# Side-chain mutations in a nanobody modelled against a bacterial DUF2185 protein

The target is a bacterial DUF2185 domain-containing protein, possibly represented here by a single domain.

Target sequence: MKYPFSEQQNTACIVCRHFMEGKRPALFVSHDDDGWWQFLCGDDNFEEDARIISIFEAFTLDETIGKLADLPCGCCAERETKDSEWSAFRAEE

Its site spans strands and loops, combining nonpolar side chains such as Ile14, Phe28, Trp36 and Ile52 with acidic ones such as Asp32, Asp34 and Glu93. The binder is a 120-residue nanobody.

Starting sequence: EVQLVESGGGLVQAGGSLRLSCAASGFSISNLFSYWYRQAPGKEREWVAAITPGGSTGYADSVKGRFTISRDNSKNTVYLQMNSLKPEDTAVYYCNVKEHRIRRPSKSYWGQGTQVTVSS

Computed backbone of the complex, before any changes:
Amino acid sequence: MKYPFSEQQNTACIVCRHFMEGKRPALFVSHDDDGWWQFLCGDDNFEEDARIISIFEAFTLDETIGKLADLPCGCCAERETKDSEWSAFRAEE
Amino acid sequence: EVQLVESGGGLVQAGGSLRLSCAASGFSISNLFSYWYRQAPGKEREWVAAITPGGSTGYADSVKGRFTISRDNSKNTVYLQMNSLKPEDTAVYYCNVKEHRIRRPSKSYWGQGTQVTVSS
């Protein structure tokens, strides 16, 4: 899949160390209201586990996050496994 | 009440350095994401640097290798060290802190900004 995000490839995003290290897939994604992306494994995501990498690096680790390139700011998406469909929703109030 | 106060801006010649500070009061920054943004006249506000609660950092390409974000939790202050300044770095620099929220809208708080002017 070609890089589908509207942000430049070197745009920073937040990931958990578990995803960055290749130990767990991205299962929870947030496109924050300030434009930041978060790509998280969804389990054991403590603040100490947060890392900053480029969106291109995150996409290289798991190209299926690219299906969320059009997720609006203020929205999240989740799935049960790497092979499941993403279910998108607006972040709670 | 949350209050963020930026300081350390000013006029500097190209190639020079400045250190910006963002002092928080009314809350602790130790478990928050902290950011620097900037806005030049006639342009949209753009992200410059970020530091996570765990101390990991990130930078916009235009400032990598020249700018360093840091945090001193004992002083409840975030810093931006700006080296090798260029005229295109001229902008108002804003401090922003954000709660990391999963499944809920994130809340962020902004300082009023500090002017940085880089002369050629």

Numbering runs sequentially along each chain rather than following an antibody scheme. All structures and outcomes are computed predictions, not laboratory measurements. Every mutation is in the nanobody, and each variant is compared with its parent, the best design up to that point.

## Arginine in place of Thr52

The variant with arginine in place of Thr52 is predicted to perform far worse than the parent. This CDR2 threonine rests against target Ile52, whereas the variant has no reliable docked arrangement. A long, charged side chain probably fits poorly against that nonpolar surface.

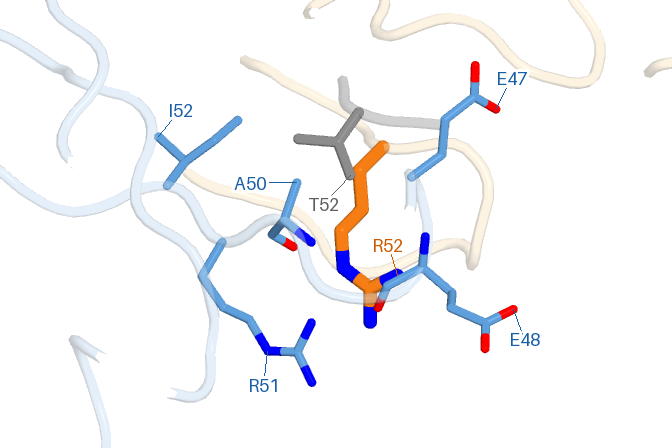
Arginine (orange) in place of Thr52 (gray), with target residues in blue, including Glu47, Arg51 and Ile52. Each close-up shows one of several predicted models, with close polar atoms joined by dashes; the description keeps to bonds found in a majority of the models.

## Tyrosine in place of Phe33, isoleucine in place of Arg103

With tyrosine in place of Phe33 and isoleucine in place of Arg103, the predicted binding verdict is neutral. In CDR1, the ring keeps target Ala50 and trades target Ile14 for Ile52. In CDR3, isoleucine touches target Ala91, giving up arginine's contacts with target Phe28, Glu78, Phe89 and Glu92. New packing by framework Trp47 may offset the losses, and the starting design remains the parent.

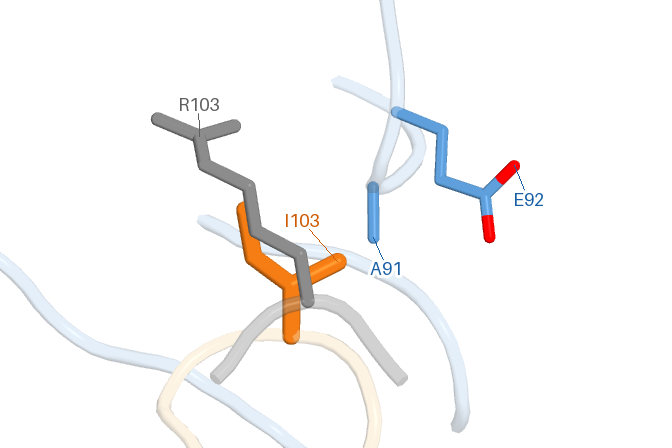
Isoleucine in place of Arg103 near target Ala91 and Glu92, with the parent overlaid on the new pose.

## Alanine in place of Ser56

Alanine in place of Ser56 makes for a better predicted binder. The CDR2 serine only grazes target Ala50 and Arg51, while alanine settles against that arginine, plausibly because a methyl group suits its aliphatic stem. Framework Glu44 gains a hydrogen bond to target Gln8, and Tyr37 loses one to target Trp36. This variant becomes the parent.

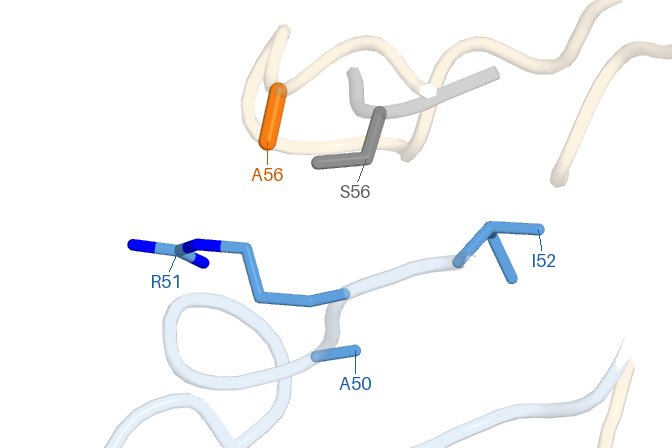
Alanine in place of Ser56 beside target Ala50, Arg51 and Ile52.

## Glycine in place of Ala56

Glycine in place of Ala56 produces much weaker predicted binding. The contact with target Arg51 disappears and the nanobody shifts. Since both serine and alanine fare better, the position seems to need a small side chain, for packing or to restrain the loop. Ala56 stays.

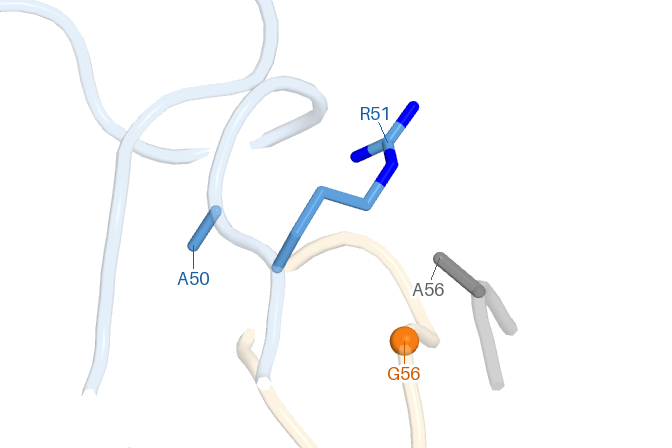
Glycine in place of Ala56 near target Ala50 and Arg51.

## Phenylalanine in place of Tyr35

For phenylalanine in place of Tyr35, predicted affinity is similar to the parent's. Either ring at this CDR1 position lies against target Trp36 and Ile52, suggesting that the hydroxyl contributes little. The mutation is not carried forward.

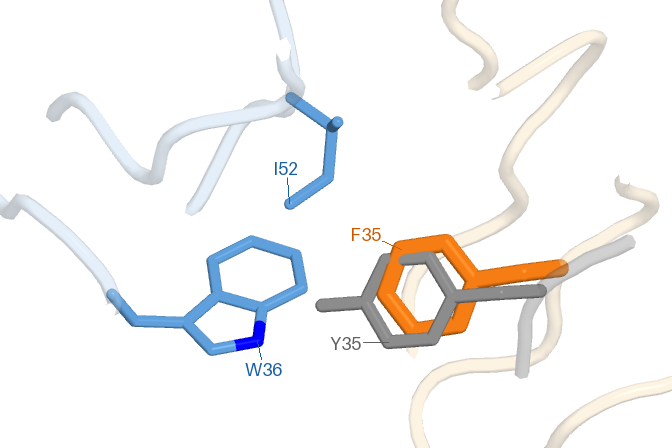
Phenylalanine in place of Tyr35 beside target Trp36 and Ile52.

## Aspartate in place of Tyr35, arginine in place of Lys98

With aspartate in place of Tyr35 and arginine in place of Lys98, predicted binding strength is far lower than the parent's. Aspartate keeps target Trp36 but loses target Ile52. In CDR3, arginine retains lysine's salt bridge to target Asp34 and adds target Asp32. Putting a carboxylate against nonpolar residues is the likelier cost, although the mutations are not separated.

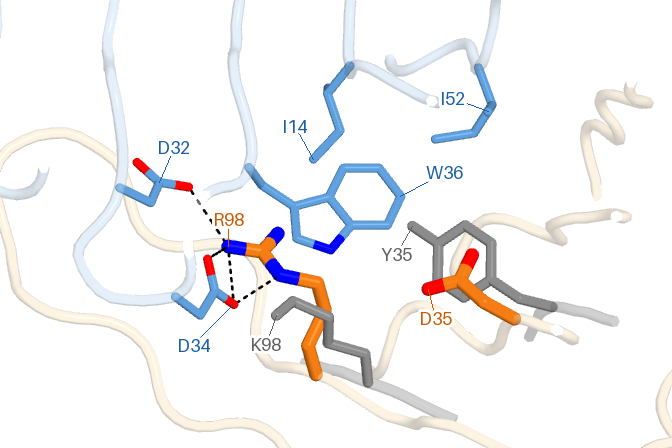
Aspartate in place of Tyr35 and arginine in place of Lys98, with target Asp32, Asp34, Trp36 and Ile52.

## Phenylalanine in place of Arg103

The variant with phenylalanine in place of Arg103 is predicted to perform worse than the parent. The ring keeps arginine's contact with target Phe28 and adds target Leu40, while neighboring Ile102 moves from target Phe28 to Asn45. That displacement, or the loss of positive charge near target glutamates, may outweigh the added packing.

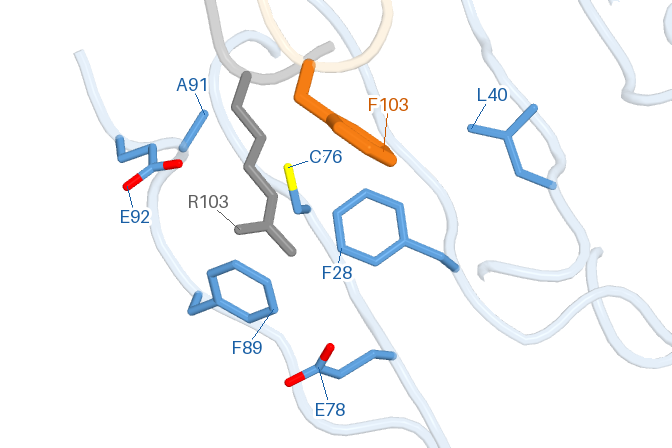
Phenylalanine in place of Arg103, with target Phe28, Leu40, Glu78 and Glu92.

## Serine in place of Ala50, tyrosine in place of Lys98

For serine in place of Ala50 with tyrosine in place of Lys98, the predicted verdict is strongly unfavorable. In the parent, Ala50 of CDR2 meets target Ile52 and Lys98 pairs with target Asp34. The variant finds no dependable placement. Added polarity at a nonpolar contact and the missing charge could both contribute.

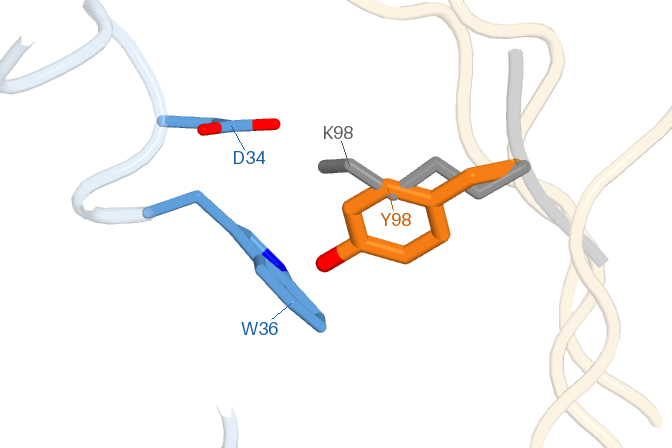
Tyrosine in place of Lys98, overlaid on the parent's pose near target Asp34 and Trp36.

## Glycine in place of Phe33, lysine in place of Arg103

Glycine in place of Phe33 with lysine in place of Arg103 makes for a much worse predicted binder. The parent's Phe33 covers target Ala50 and Ile52, and its Arg103 touches target Phe28. The variant's position is uncertain. Lysine preserves the charge, so deleting the ring seems the more disruptive change.

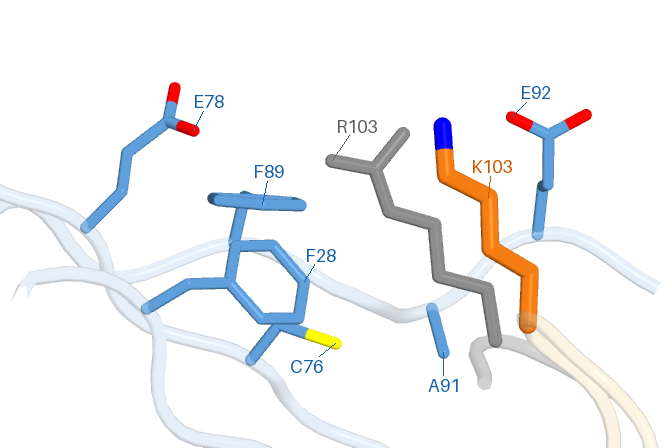
Lysine in place of Arg103, overlaid on the parent's pose near target Phe28, Glu78 and Glu92.

## Serine in place of Phe33, tryptophan in place of Thr52

Serine in place of Phe33 with tryptophan in place of Thr52 produces far weaker predicted binding. No convincing complex emerges. Serine cannot replace the ring's coverage of target Ala50 and Ile52, and tryptophan may crowd the same patch, which threonine only brushes.

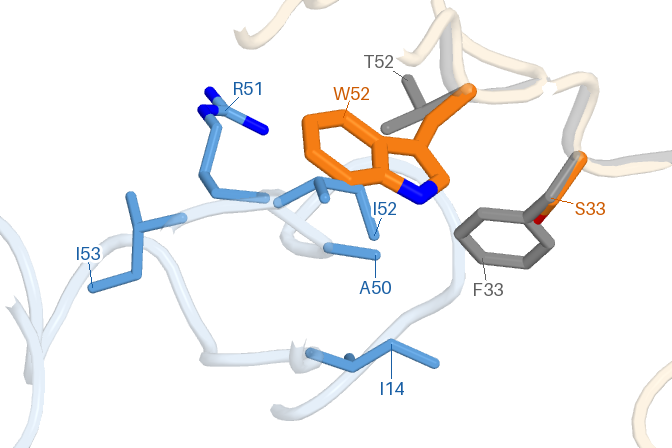
Serine in place of Phe33 and tryptophan in place of Thr52, overlaid on the parent's pose near target Ala50, Arg51 and Ile52.

## Tyrosine in place of Lys98, tryptophan in place of His100

For tyrosine in place of Lys98 with tryptophan in place of His100, predicted affinity is lower than the parent's. Tyrosine exchanges the salt bridge with target Asp34 for a hydrogen bond to target Asp32. Histidine in CDR3 contacts target Ile14 and Trp36, while tryptophan spreads from target Ile14 across Gln38, Leu40 and Phe46. The broader contact apparently does not repay the lost charge pairing.

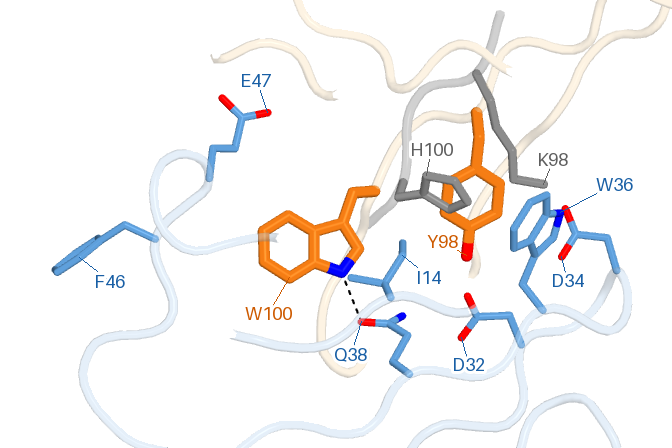
Tyrosine in place of Lys98 and tryptophan in place of His100, with target Asp32, Asp34, Gln38 and Phe46.

## Methionine in place of Lys98, valine in place of His100

With methionine in place of Lys98 and valine in place of His100, predicted binding strength falls far below the parent's. The variant cannot be placed reliably. Methionine has roughly lysine's length but no charge for target Asp34, and valine may be too short to reach target Ile14 and Trp36.

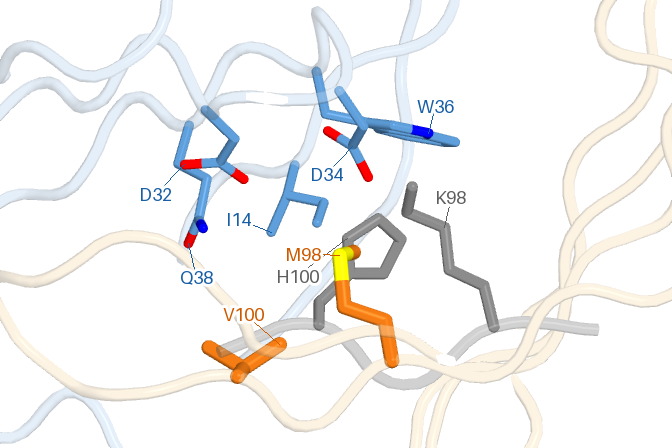
Methionine in place of Lys98 and valine in place of His100, with target Ile14, Asp34 and Trp36.

## Lysine in place of Pro53, valine in place of Gly58

The variant with lysine in place of Pro53 and valine in place of Gly58 is predicted to perform far worse than the parent. In the parent's CDR2, Pro53 leans on target Glu47 and Gly58 skims target Ile52. Although lysine could pair with that glutamate, no dependable pose results. Lost loop rigidity or added bulk could be responsible.

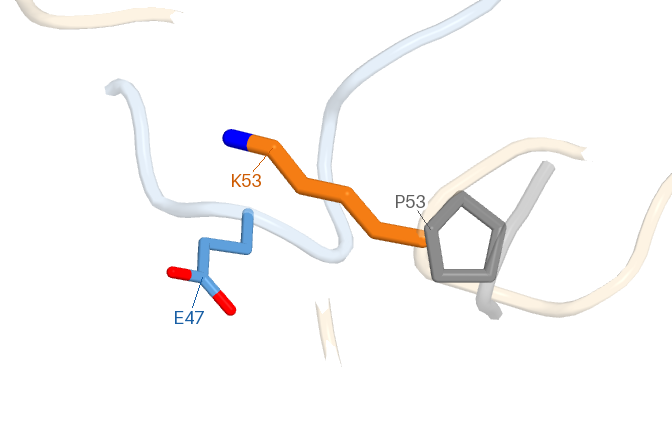
Lysine in place of Pro53 near target Glu47.

## Asparagine in place of Tyr35

For asparagine in place of Tyr35, the predicted verdict is unfavorable. Like aspartate, asparagine contacts target Trp36 but not target Ile52. Given that phenylalanine is tolerated, an aromatic ring appears to suit this surface better than a short polar group.

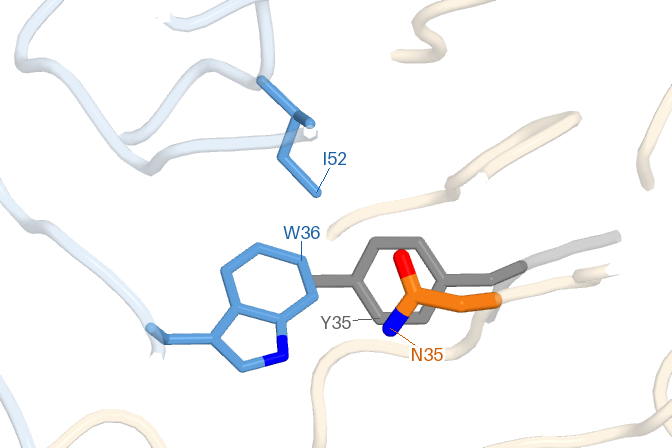
Asparagine in place of Tyr35 beside target Trp36 and Ile52.

## Arginine in place of Ser106

Arginine in place of Ser106 makes for a worse predicted binder. The CDR3 serine's hydrogen bond to target Asp34 gives way to salt bridges with target Asp32 and Asp34. These contacts do not explain the decline, though competition with Lys98 for target Asp34 is possible.

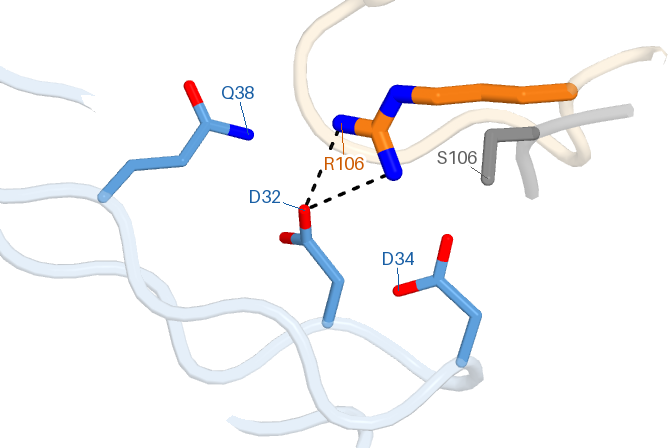
Arginine in place of Ser106, with target Asp32, Asp34 and Gln38.

## Glycine in place of Phe33

Glycine in place of Phe33 produces far weaker predicted binding. Without the ring over target Ala50 and Ile52, the model finds no trustworthy arrangement. This mutation alone is enough to account for the earlier result with lysine at position 103, leaving the lysine's effect unknown.

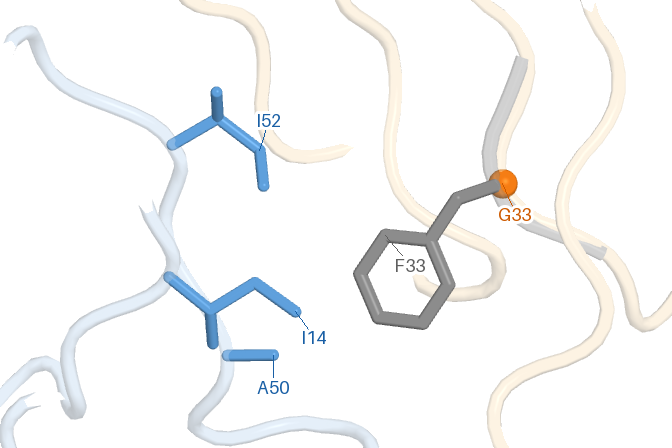
Glycine in place of Phe33, overlaid on the parent's pose near target Ile14, Ala50 and Ile52.

## Alanine in place of Ser34, arginine in place of Pro105

For alanine in place of Ser34 with arginine in place of Pro105, predicted affinity is much higher than the parent's. CDR1 position 34 makes no lasting target contact in either form. In CDR3, proline only grazes target Asp33, whereas arginine forms salt bridges with target Asp33 and Glu93, lies against target Ala91 and hydrogen-bonds backbone to backbone with target Glu92.

The nanobody shifts, moving Phe33 from target Ile52 onto Ile14 and Phe46 and restoring Tyr37's hydrogen bond to target Trp36. Arginine offers a positive charge and a backbone NH, both of which proline lacks, so it plausibly drives the gain, but an indirect contribution from alanine cannot be excluded. Both mutations enter the parent.

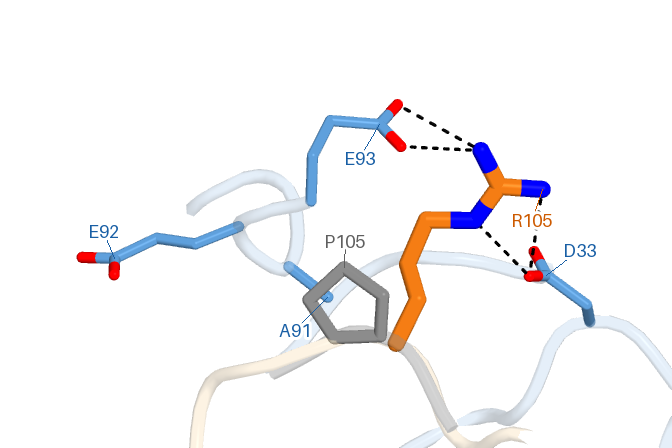
Arginine in place of Pro105 near target Asp33, Ala91, Glu92 and Glu93, with the parent overlaid on the new pose.

## Arginine in place of Gly58

With arginine in place of Gly58, predicted binding strength is far lower than the parent's. Glycine sits lightly against target Ile52, and the variant has no credible docking. Together with the earlier valine-containing variant, this suggests little room for a side chain. Gly58 stays.

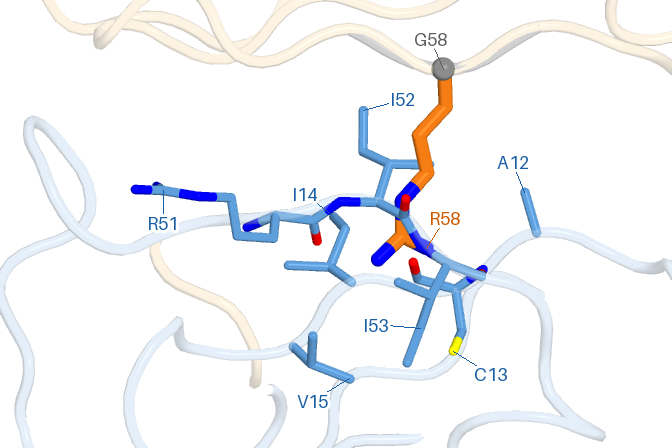
Arginine in place of Gly58, overlaid on the parent's pose near target Ala12, Ile14 and Ile52.

## The resulting design

The best design carries alanine in place of Ser34, alanine in place of Ser56 and arginine in place of Pro105. It is predicted to bind far better than the starting nanobody, with a confidently modelled interface.

Final sequence: EVQLVESGGGLVQAGGSLRLSCAASGFSISNLFAYWYRQAPGKEREWVAAITPGGATGYADSVKGRFTISRDNSKNTVYLQMNSLKPEDTAVYYCNVKEHRIRRRSKSYWGQGTQVTVSS

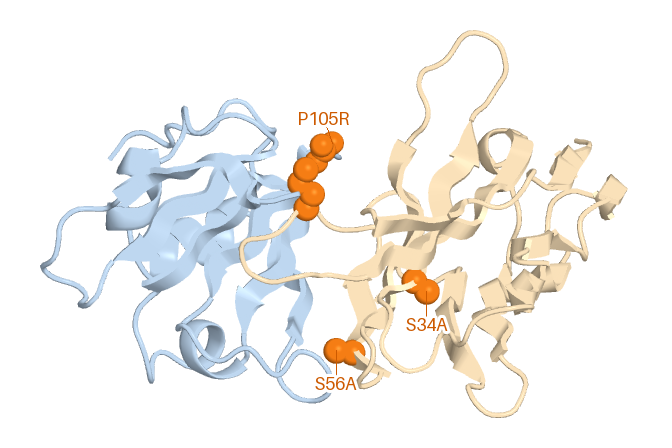
The whole final complex, with the target in pale blue, the nanobody in pale orange and side chains that differ from the start as orange spheres.

## What the predictions favor against this target

In CDR1, the predictions favor aromatic rings at position 33, over target Ile14, Phe46 and Ala50, and at position 35, against target Trp36. Framework Tyr37 and Trp47 also engage that tryptophan. In CDR2, they favor compact residues along target Ala50 to Ile52: threonine at 52, alanine at 56 and glycine at 58.

In CDR3, they favor positive charge at particular places. Lys98 pairs with target Asp32 and Asp34, while Arg103, Arg104 and Arg105 engage target Asp33, Glu78, Glu92 and Glu93. Every variant lacking a charge at 98 fares worse, although each carries another mutation, and the charge at 103 appears less essential.

The changes to avoid are removal of either CDR1 ring, bulk at 52 or 58, glycine at 56 and arginine at 106, where added salt bridges still accompany weaker predicted binding.